The binder covers a patch of a cystatin domain-containing protein from Notothenioidei where loops and neighbouring strands present a methionine-proline stretch, valine and leucine side chains, a lysine and a tryptophan.

Target sequence: MMGVKTLLLALLIAALEGAGSMPGSLTDVISTDVSLRGVVLAAAVRFNDQSNDAFLFKPSAILRAQRQVVKGLRYVVDLEISRTLCRKRDQNQDLTRCDLQPEGSLQQTFECHTEVWVVPWSNETRTLEMDCQT

The starting design is an 88-residue minibinder with three helices: SEEERERERLRREVLRFARALTEAALEAWQRRGEYSERKIEELKDLFDRVSAIEEALEDPRLNLRQLRRYRAALERVMREFERLMAED

Predicted structure:
Amino acid sequence: MMGVKTLLLALLIAALEGAGSMPGSLTDVISTDVSLRGVVLAAAVRFNDQSNDAFLFKPSAILRAQRQVVKGLRYVVDLEISRTLCRKRDQNQDLTRCDLQPEGSLQQTFECHTEVWVVPWSNETRTLEMDCQT
Amino acid sequence: SEEERERERLRREVLRFARALTEAALEAWQRRGEYSERKIEELKDLFDRVSAIEEALEDPRLNLRQLRRYRAALERVMREFERLMAED
């Protein structure tokens, strides 16, 4: 069997290597990329699940984002997560619609580093790591 | 040894192949709104097979024969992907 398909594969691999981007390398993601919306929301959900605060927190800034292909998509994100006006005990709240606390005694922001696994073809998202500091 | 060096080179080759296939399949996935349900399910199956191979490649004890078998499996996935993408 002539290796037309093998040749095409070899050309694809060589092209990716020649372009300076290897398959599976970490690459920067622009902070406005649509794929980041679910990623940072998942991180905030994880934060809120572990929080004893009276209010919900939500993503307030994306400082840096990277992505790599490794058995799906692994996102590595530095973000800010800030306290909102929405109370944790209230049910059925859409976090994205929660306004942030204004400047004042209730305002609080954490800087977080998170790693989030996404499998788009199975609609799976899982926070692998989250480290937050004030 | 020379065999250990060849094994490690092949392992990296097969891993790069798996990841390149996933990247190509993800590009096709962006157009999934244009596909039949069958085509979407077949594409999901291809993703799953490549991911399973990539996970198996994490084992540092794989020998050259096992690595060649994984490469052959990825070549079959690539042919199936090409056939699937050629369908209207």

At the outset, binder helix 1 runs from target M22 and P23 past target V69 to target W121, while helix 2 spans target W121 and K71. Residues below belong to the binder unless labelled as the target's. All structures and binding effects here are model predictions, so experiments might disagree.

## Candidate 1: W29V+R79S

Per the model, W29V+R79S probably lowers affinity sharply. W29 on helix 1 lies against target P120 and W121, while R79 on helix 3 has no lasting contact. The candidate cannot be placed reliably on the target. Losing the large ring is the likelier cause, though neither mutation is tested alone.

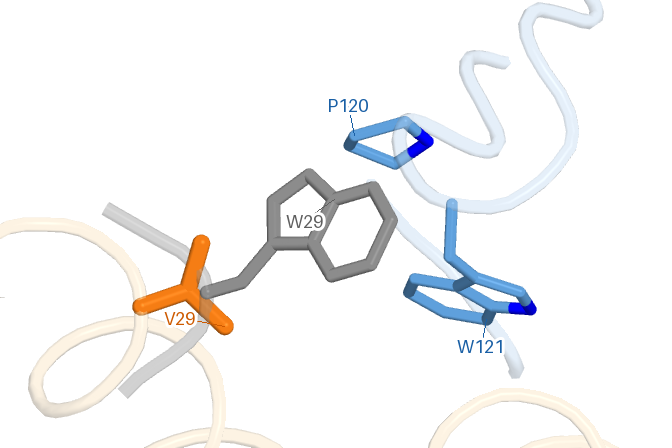
W29V overlaid on the parent's pose near target P120 and W121, with the old side chain gray, the new one orange and target residues blue. Only one of the repeated predictions is pictured each time, with dashes for its possible hydrogen bonds; some don't hold up in repeat predictions, and the text doesn't count them.

## Candidate 2: E54W+E55D+E58I+M78V

Scoring of E54W+E55D+E58I+M78V places its predicted binding far below the parent's. The three helix 2 glutamates surround target K71: E54 hydrogen-bonds to its backbone, E55 rests against it and E58 forms a salt bridge. M78 makes no stable contact. No dependable binding mode emerges, plausibly because the lysine loses most of its acidic partners.

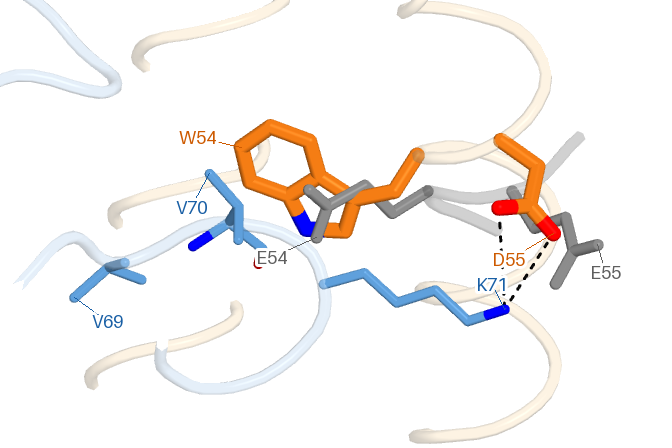
E54W+E55D beside target V69, V70 and K71.

## Candidate 3: F17V+E23F+L26M+R79D

With F17V+E23F+L26M+R79D, modelled binding comes out much weaker than the parent's. E23 normally touches target P23 and V69 and hydrogen-bonds to the target G24 backbone, which a phenylalanine side chain cannot do. L26 covers target L73 and W121, while F17 and R79 lack steady contacts. The new complex is too uncertain to show which change matters.

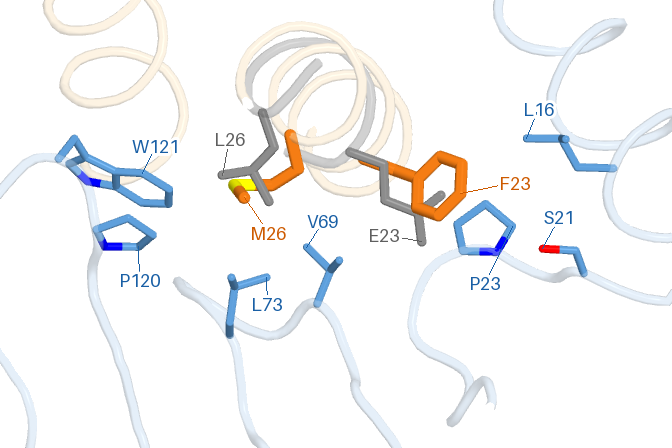
L26M+E23F with target P23, V69, L73 and W121.

## Candidate 4: E54D+E82D

All told, E54D+E82D is predicted to bind far more weakly. Both mutations keep the charge but shorten the side chain, and the model finds no convincing placement. Since E82 only grazes target K5, I would suspect reduced reach from position 54 toward target V70 and K71.

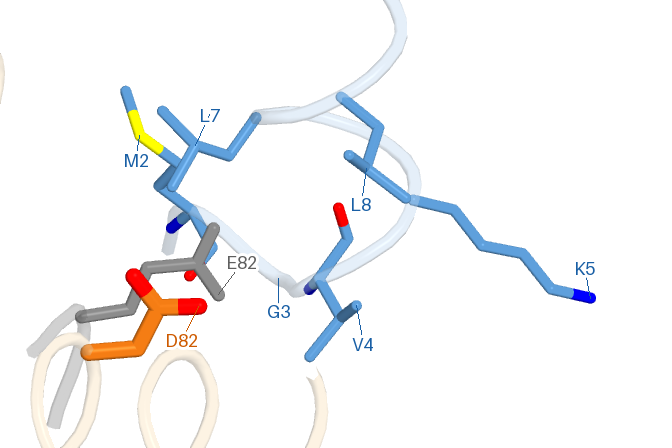
E82D near target V4, K5 and L8.

## Candidate 5: F47Y+E58W

The model suggests that F47Y+E58W costs a great deal of affinity. On helix 2, the ring lying against target W121 gains a hydroxyl, and the charge pairing with target K71 disappears. Either could hurt, and there is no trustworthy structure to separate them.

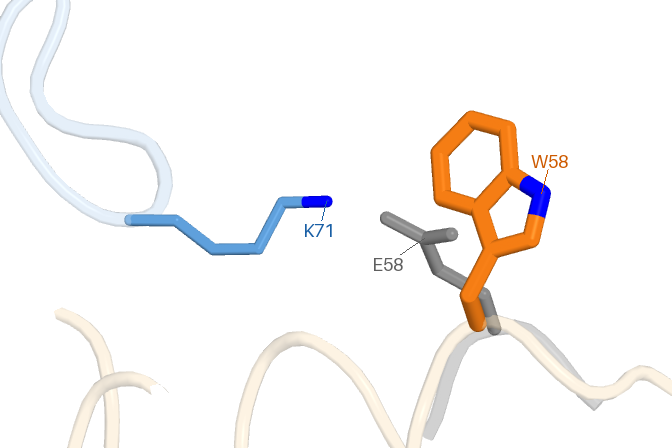
E58W overlaid on the parent's pose beside target K71.

## Candidate 6: F47L+M78L

The prediction puts F47L+M78L above the parent. L47 keeps the contact with target W121, and L78 on helix 3 now brushes target L8. These small differences do not clearly explain the gain. Both mutations carry forward into the new parent.

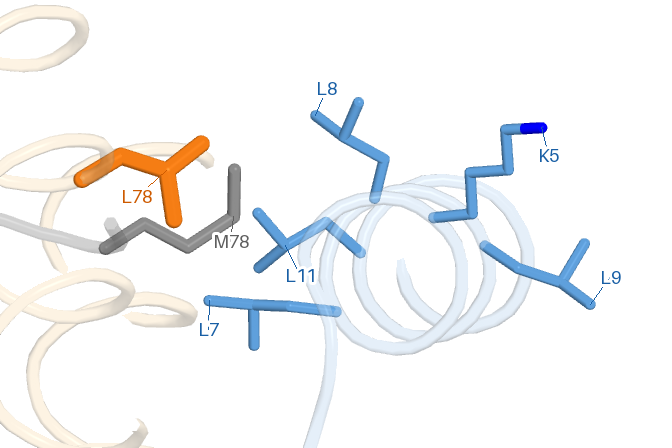
M78L near target L7, L8 and L11.

## Candidate 7: R19Q+S51T

With R19Q+S51T, computed binding is stronger than the parent's. Q19 on helix 1 retains the arginine's contacts with target P23, G24 and V69, and its amide adds a hydrogen bond to the target V69 backbone. T51 on helix 2 settles against target K71, which serine only skimmed. Meanwhile, E23 trades target P23 and G24 for a salt bridge with target R67. Either mutation may contribute, and both are kept.

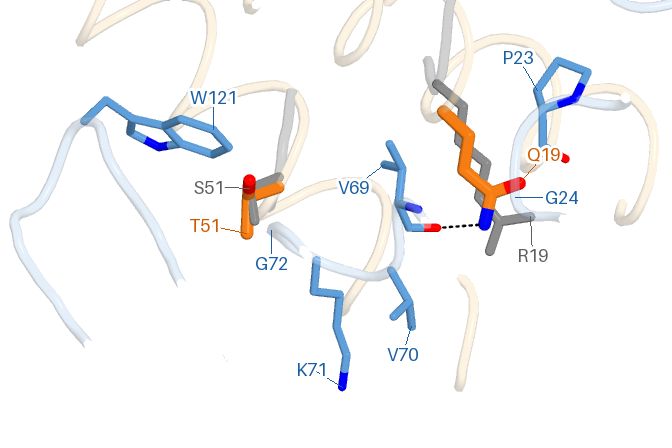
R19Q+S51T with target P23, G24, V69 and K71.

## Candidate 8: R16V+Q19Y+W29I+E82L

Overall, R16V+Q19Y+W29I+E82L is expected to bind much more weakly. R16 and E82 make only glancing contacts in the parent, but Q19 supplies a backbone hydrogen bond and W29 covers target P120 and W121. Replacing those two may be why no reliable complex is found.

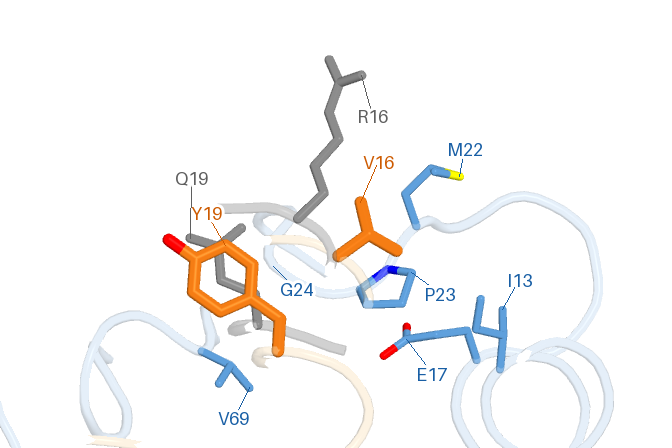
Q19Y+R16V near target M22, P23, G24 and V69.

## Candidate 9: R16L+E27R+T51M+E75R

Per the model, R16L+E27R+T51M+E75R probably boosts affinity. L16 sits against target M22 and P23, which arginine hardly touched, and M51 extends beyond target K71 to target V119 and W121. R27 has no steady partner, and R75 just grazes target V4. The binder shifts, gaining a salt bridge from E55 to target K71 and losing the one from E23 to target R67. Better hydrophobic packing is a reasonable explanation, though no mutation is isolated. This becomes the parent.

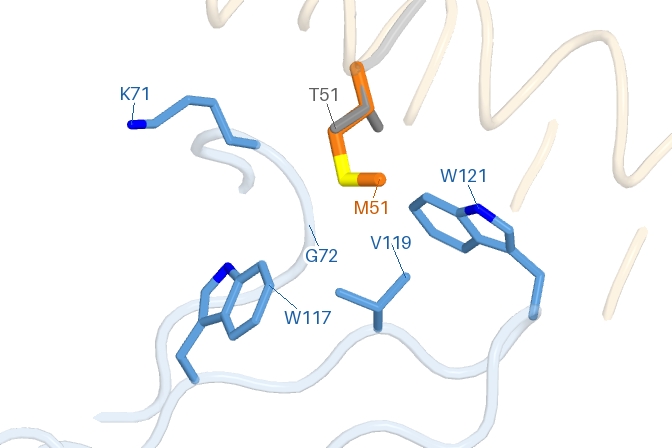
T51M near target K71, V119 and W121, with the old binder overlaid on the new pose.

## Candidate 10: F17R+M51R+E54F+R75K

Scoring of F17R+M51R+E54F+R75K puts predicted binding far below the parent's. R51 keeps methionine's contacts and adds a salt bridge to target E124. F54 touches target V69 and K71 but loses the backbone hydrogen bond. R17 brushes target L9, and K75 has no lasting contact. As the binder shifts, Q19 bonds to the target G24 backbone and E55 loses its salt bridge. The new interactions apparently cannot offset the disruption around target K71.

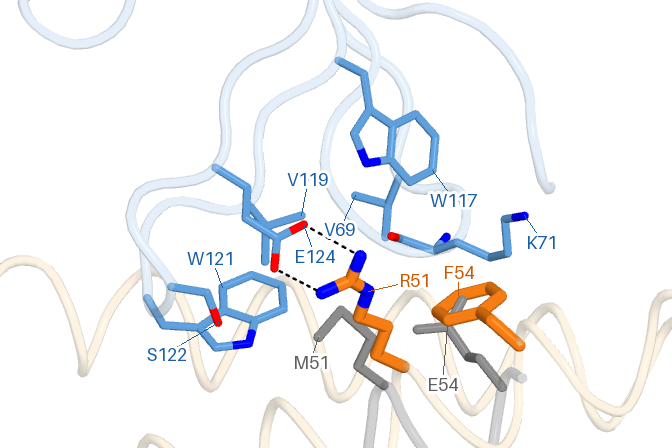
M51R+E54F with target V69, K71, W121 and E124.

## Candidate 11: E13S+L47Y

With E13S+L47Y, predicted binding comes out much weaker. Position 13 stays off the interface, while Y47 still meets target W121 and adds a hydrogen bond to the target G72 backbone. The binder moves, so helix 3 engages target V4 and K5 while L26 leaves target W121. Accommodating tyrosine may disturb the packing around that tryptophan.

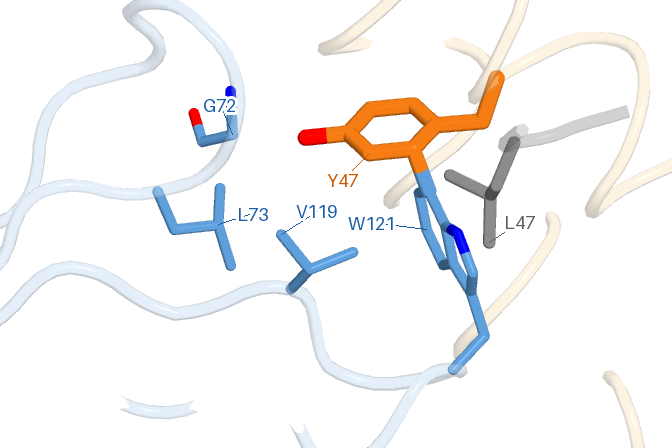
L47Y beside target G72, L73, V119 and W121.

## Candidate 12: Q19A+L47N

All told, Q19A+L47N binds more weakly in the model. A19 reaches only target P23, giving up target G24 and V69 along with the hydrogen bond. N47 still touches target W121 but offers it a polar amide in place of hydrocarbon. Both changes could contribute.

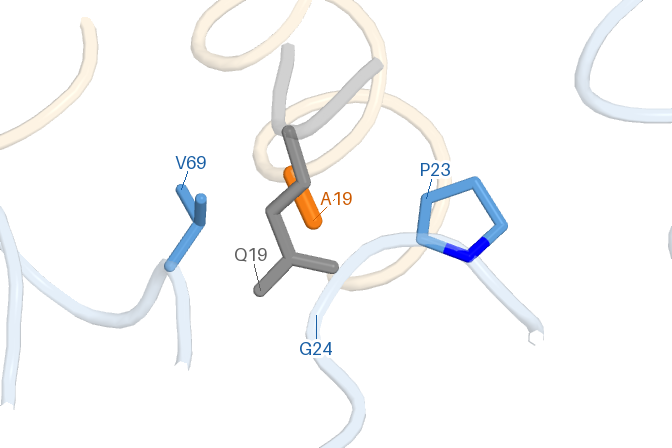
Q19A with target P23, G24 and V69.

## Candidate 13: R27M+K44V+D48S+E58F

According to the model, R27M+K44V+D48S+E58F probably reduces affinity severely. In the parent, K44 lies along target W121, D48 hydrogen-bonds to it and E58 pairs with target K71; R27 has no stable contact. The candidate's placement is uncertain, perhaps because helix 2 loses support at both sites.

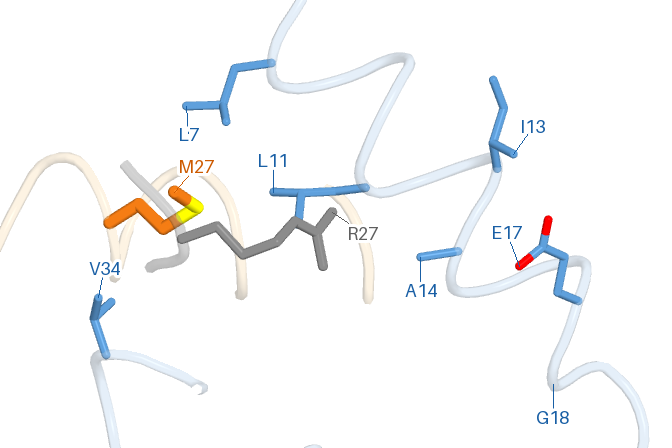
R27M near target L11, A14 and E17.

## Candidate 14: R27E+E54D

The calculation ranks R27E+E54D far below the parent. D54 keeps the hydrogen bond to the target K71 backbone, and position 27 still lacks a partner. However, Q19 loses its bond to target V69 and E55 its salt bridge to target K71. The shorter acid may strain other contacts, although the charge reversal at 27 could also matter.

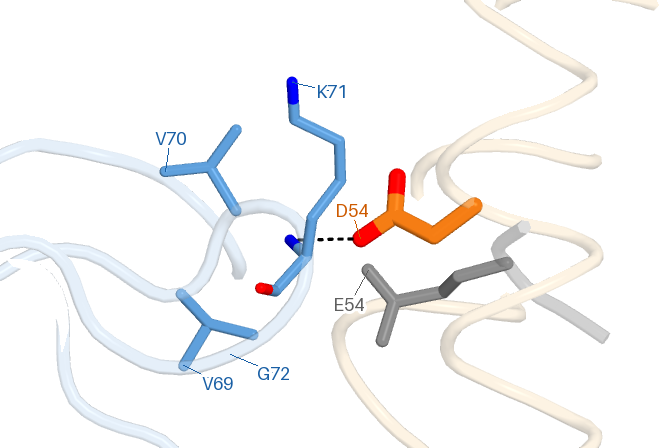
E54D beside target V69, V70, K71 and G72.

## Candidate 15: E13D+R27K+L47S+E58P

With E13D+R27K+L47S+E58P, computed binding is far weaker than the parent's. Positions 13 and 27 remain without steady contacts, and the small, polar S47 still touches target W121. P58 gives up the salt bridge to target K71 and may distort helix 2, since proline lacks a backbone NH. The binder shifts, and Q19 loses target G24 and V69.

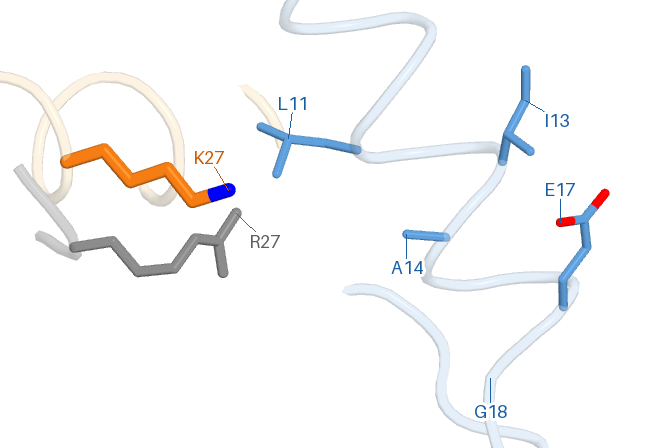
R27K near target A14, E17 and G18.

## Candidate 16: L16H+L47F

On balance, L16H+L47F is predicted to bind about as well as the parent. H16 keeps target P23 but loses target M22, and F47 still meets target W121. M51 loses target V119 and W121, while E23 regains its salt bridge to target R67. These changes may cancel out, and the parent stays.

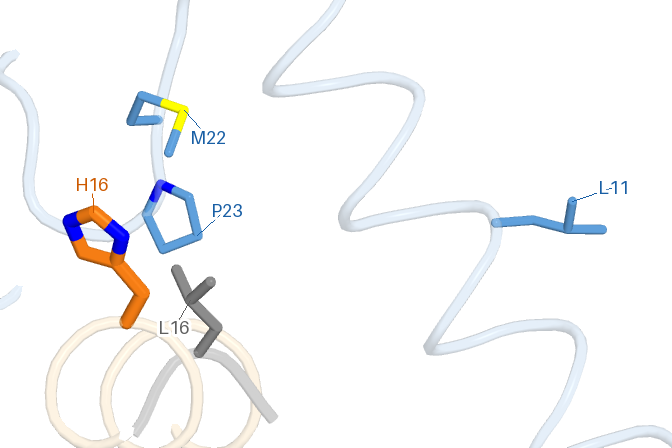
L16H with target L11, M22 and P23.

## The resulting design

The best design is candidate 9, with predicted binding far better than the start's: SEEERERERLRREVLLFAQALTEAALRAWQRRGEYSERKIEELKDLLDRVMAIEEALEDPRLNLRQLRRYRAALRRVLREFERLMAED

Relative to the start, it carries R16L+R19Q+E27R+F47L+S51M+E75R+M78L.

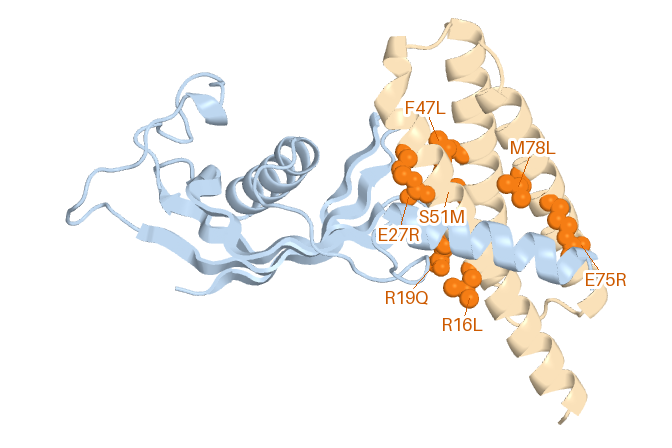
The final complex, with the target pale blue, the binder pale orange and side chains that differ from the start as orange spheres.

The predictions favor a binder that holds three neighbouring sites, though every candidate combines mutations, so preferences at single positions are inferences. Around target W121, they favor hydrophobic L26, W29 and M51, backed by K44 and a hydrogen bond from D48. Position 47 suits leucine or phenylalanine, while tyrosine, asparagine and serine appear only in candidates predicted to bind worse.

At target K71, they favor glutamates at 54, 55 and 58. Along target M22, P23, G24 and V69, they favor leucine at 16 and a glutamine at 19 that reaches the backbone, with A20, T22 and E23 completing the surface. Histidine at 16 also appears tolerable.

The predictions argue against shrinking W29, removing the charge at 58 or replacing E54, even with aspartate. An extra hydrogen bond or salt bridge also looks like a poor trade when it comes with lost contacts at target K71 or W121.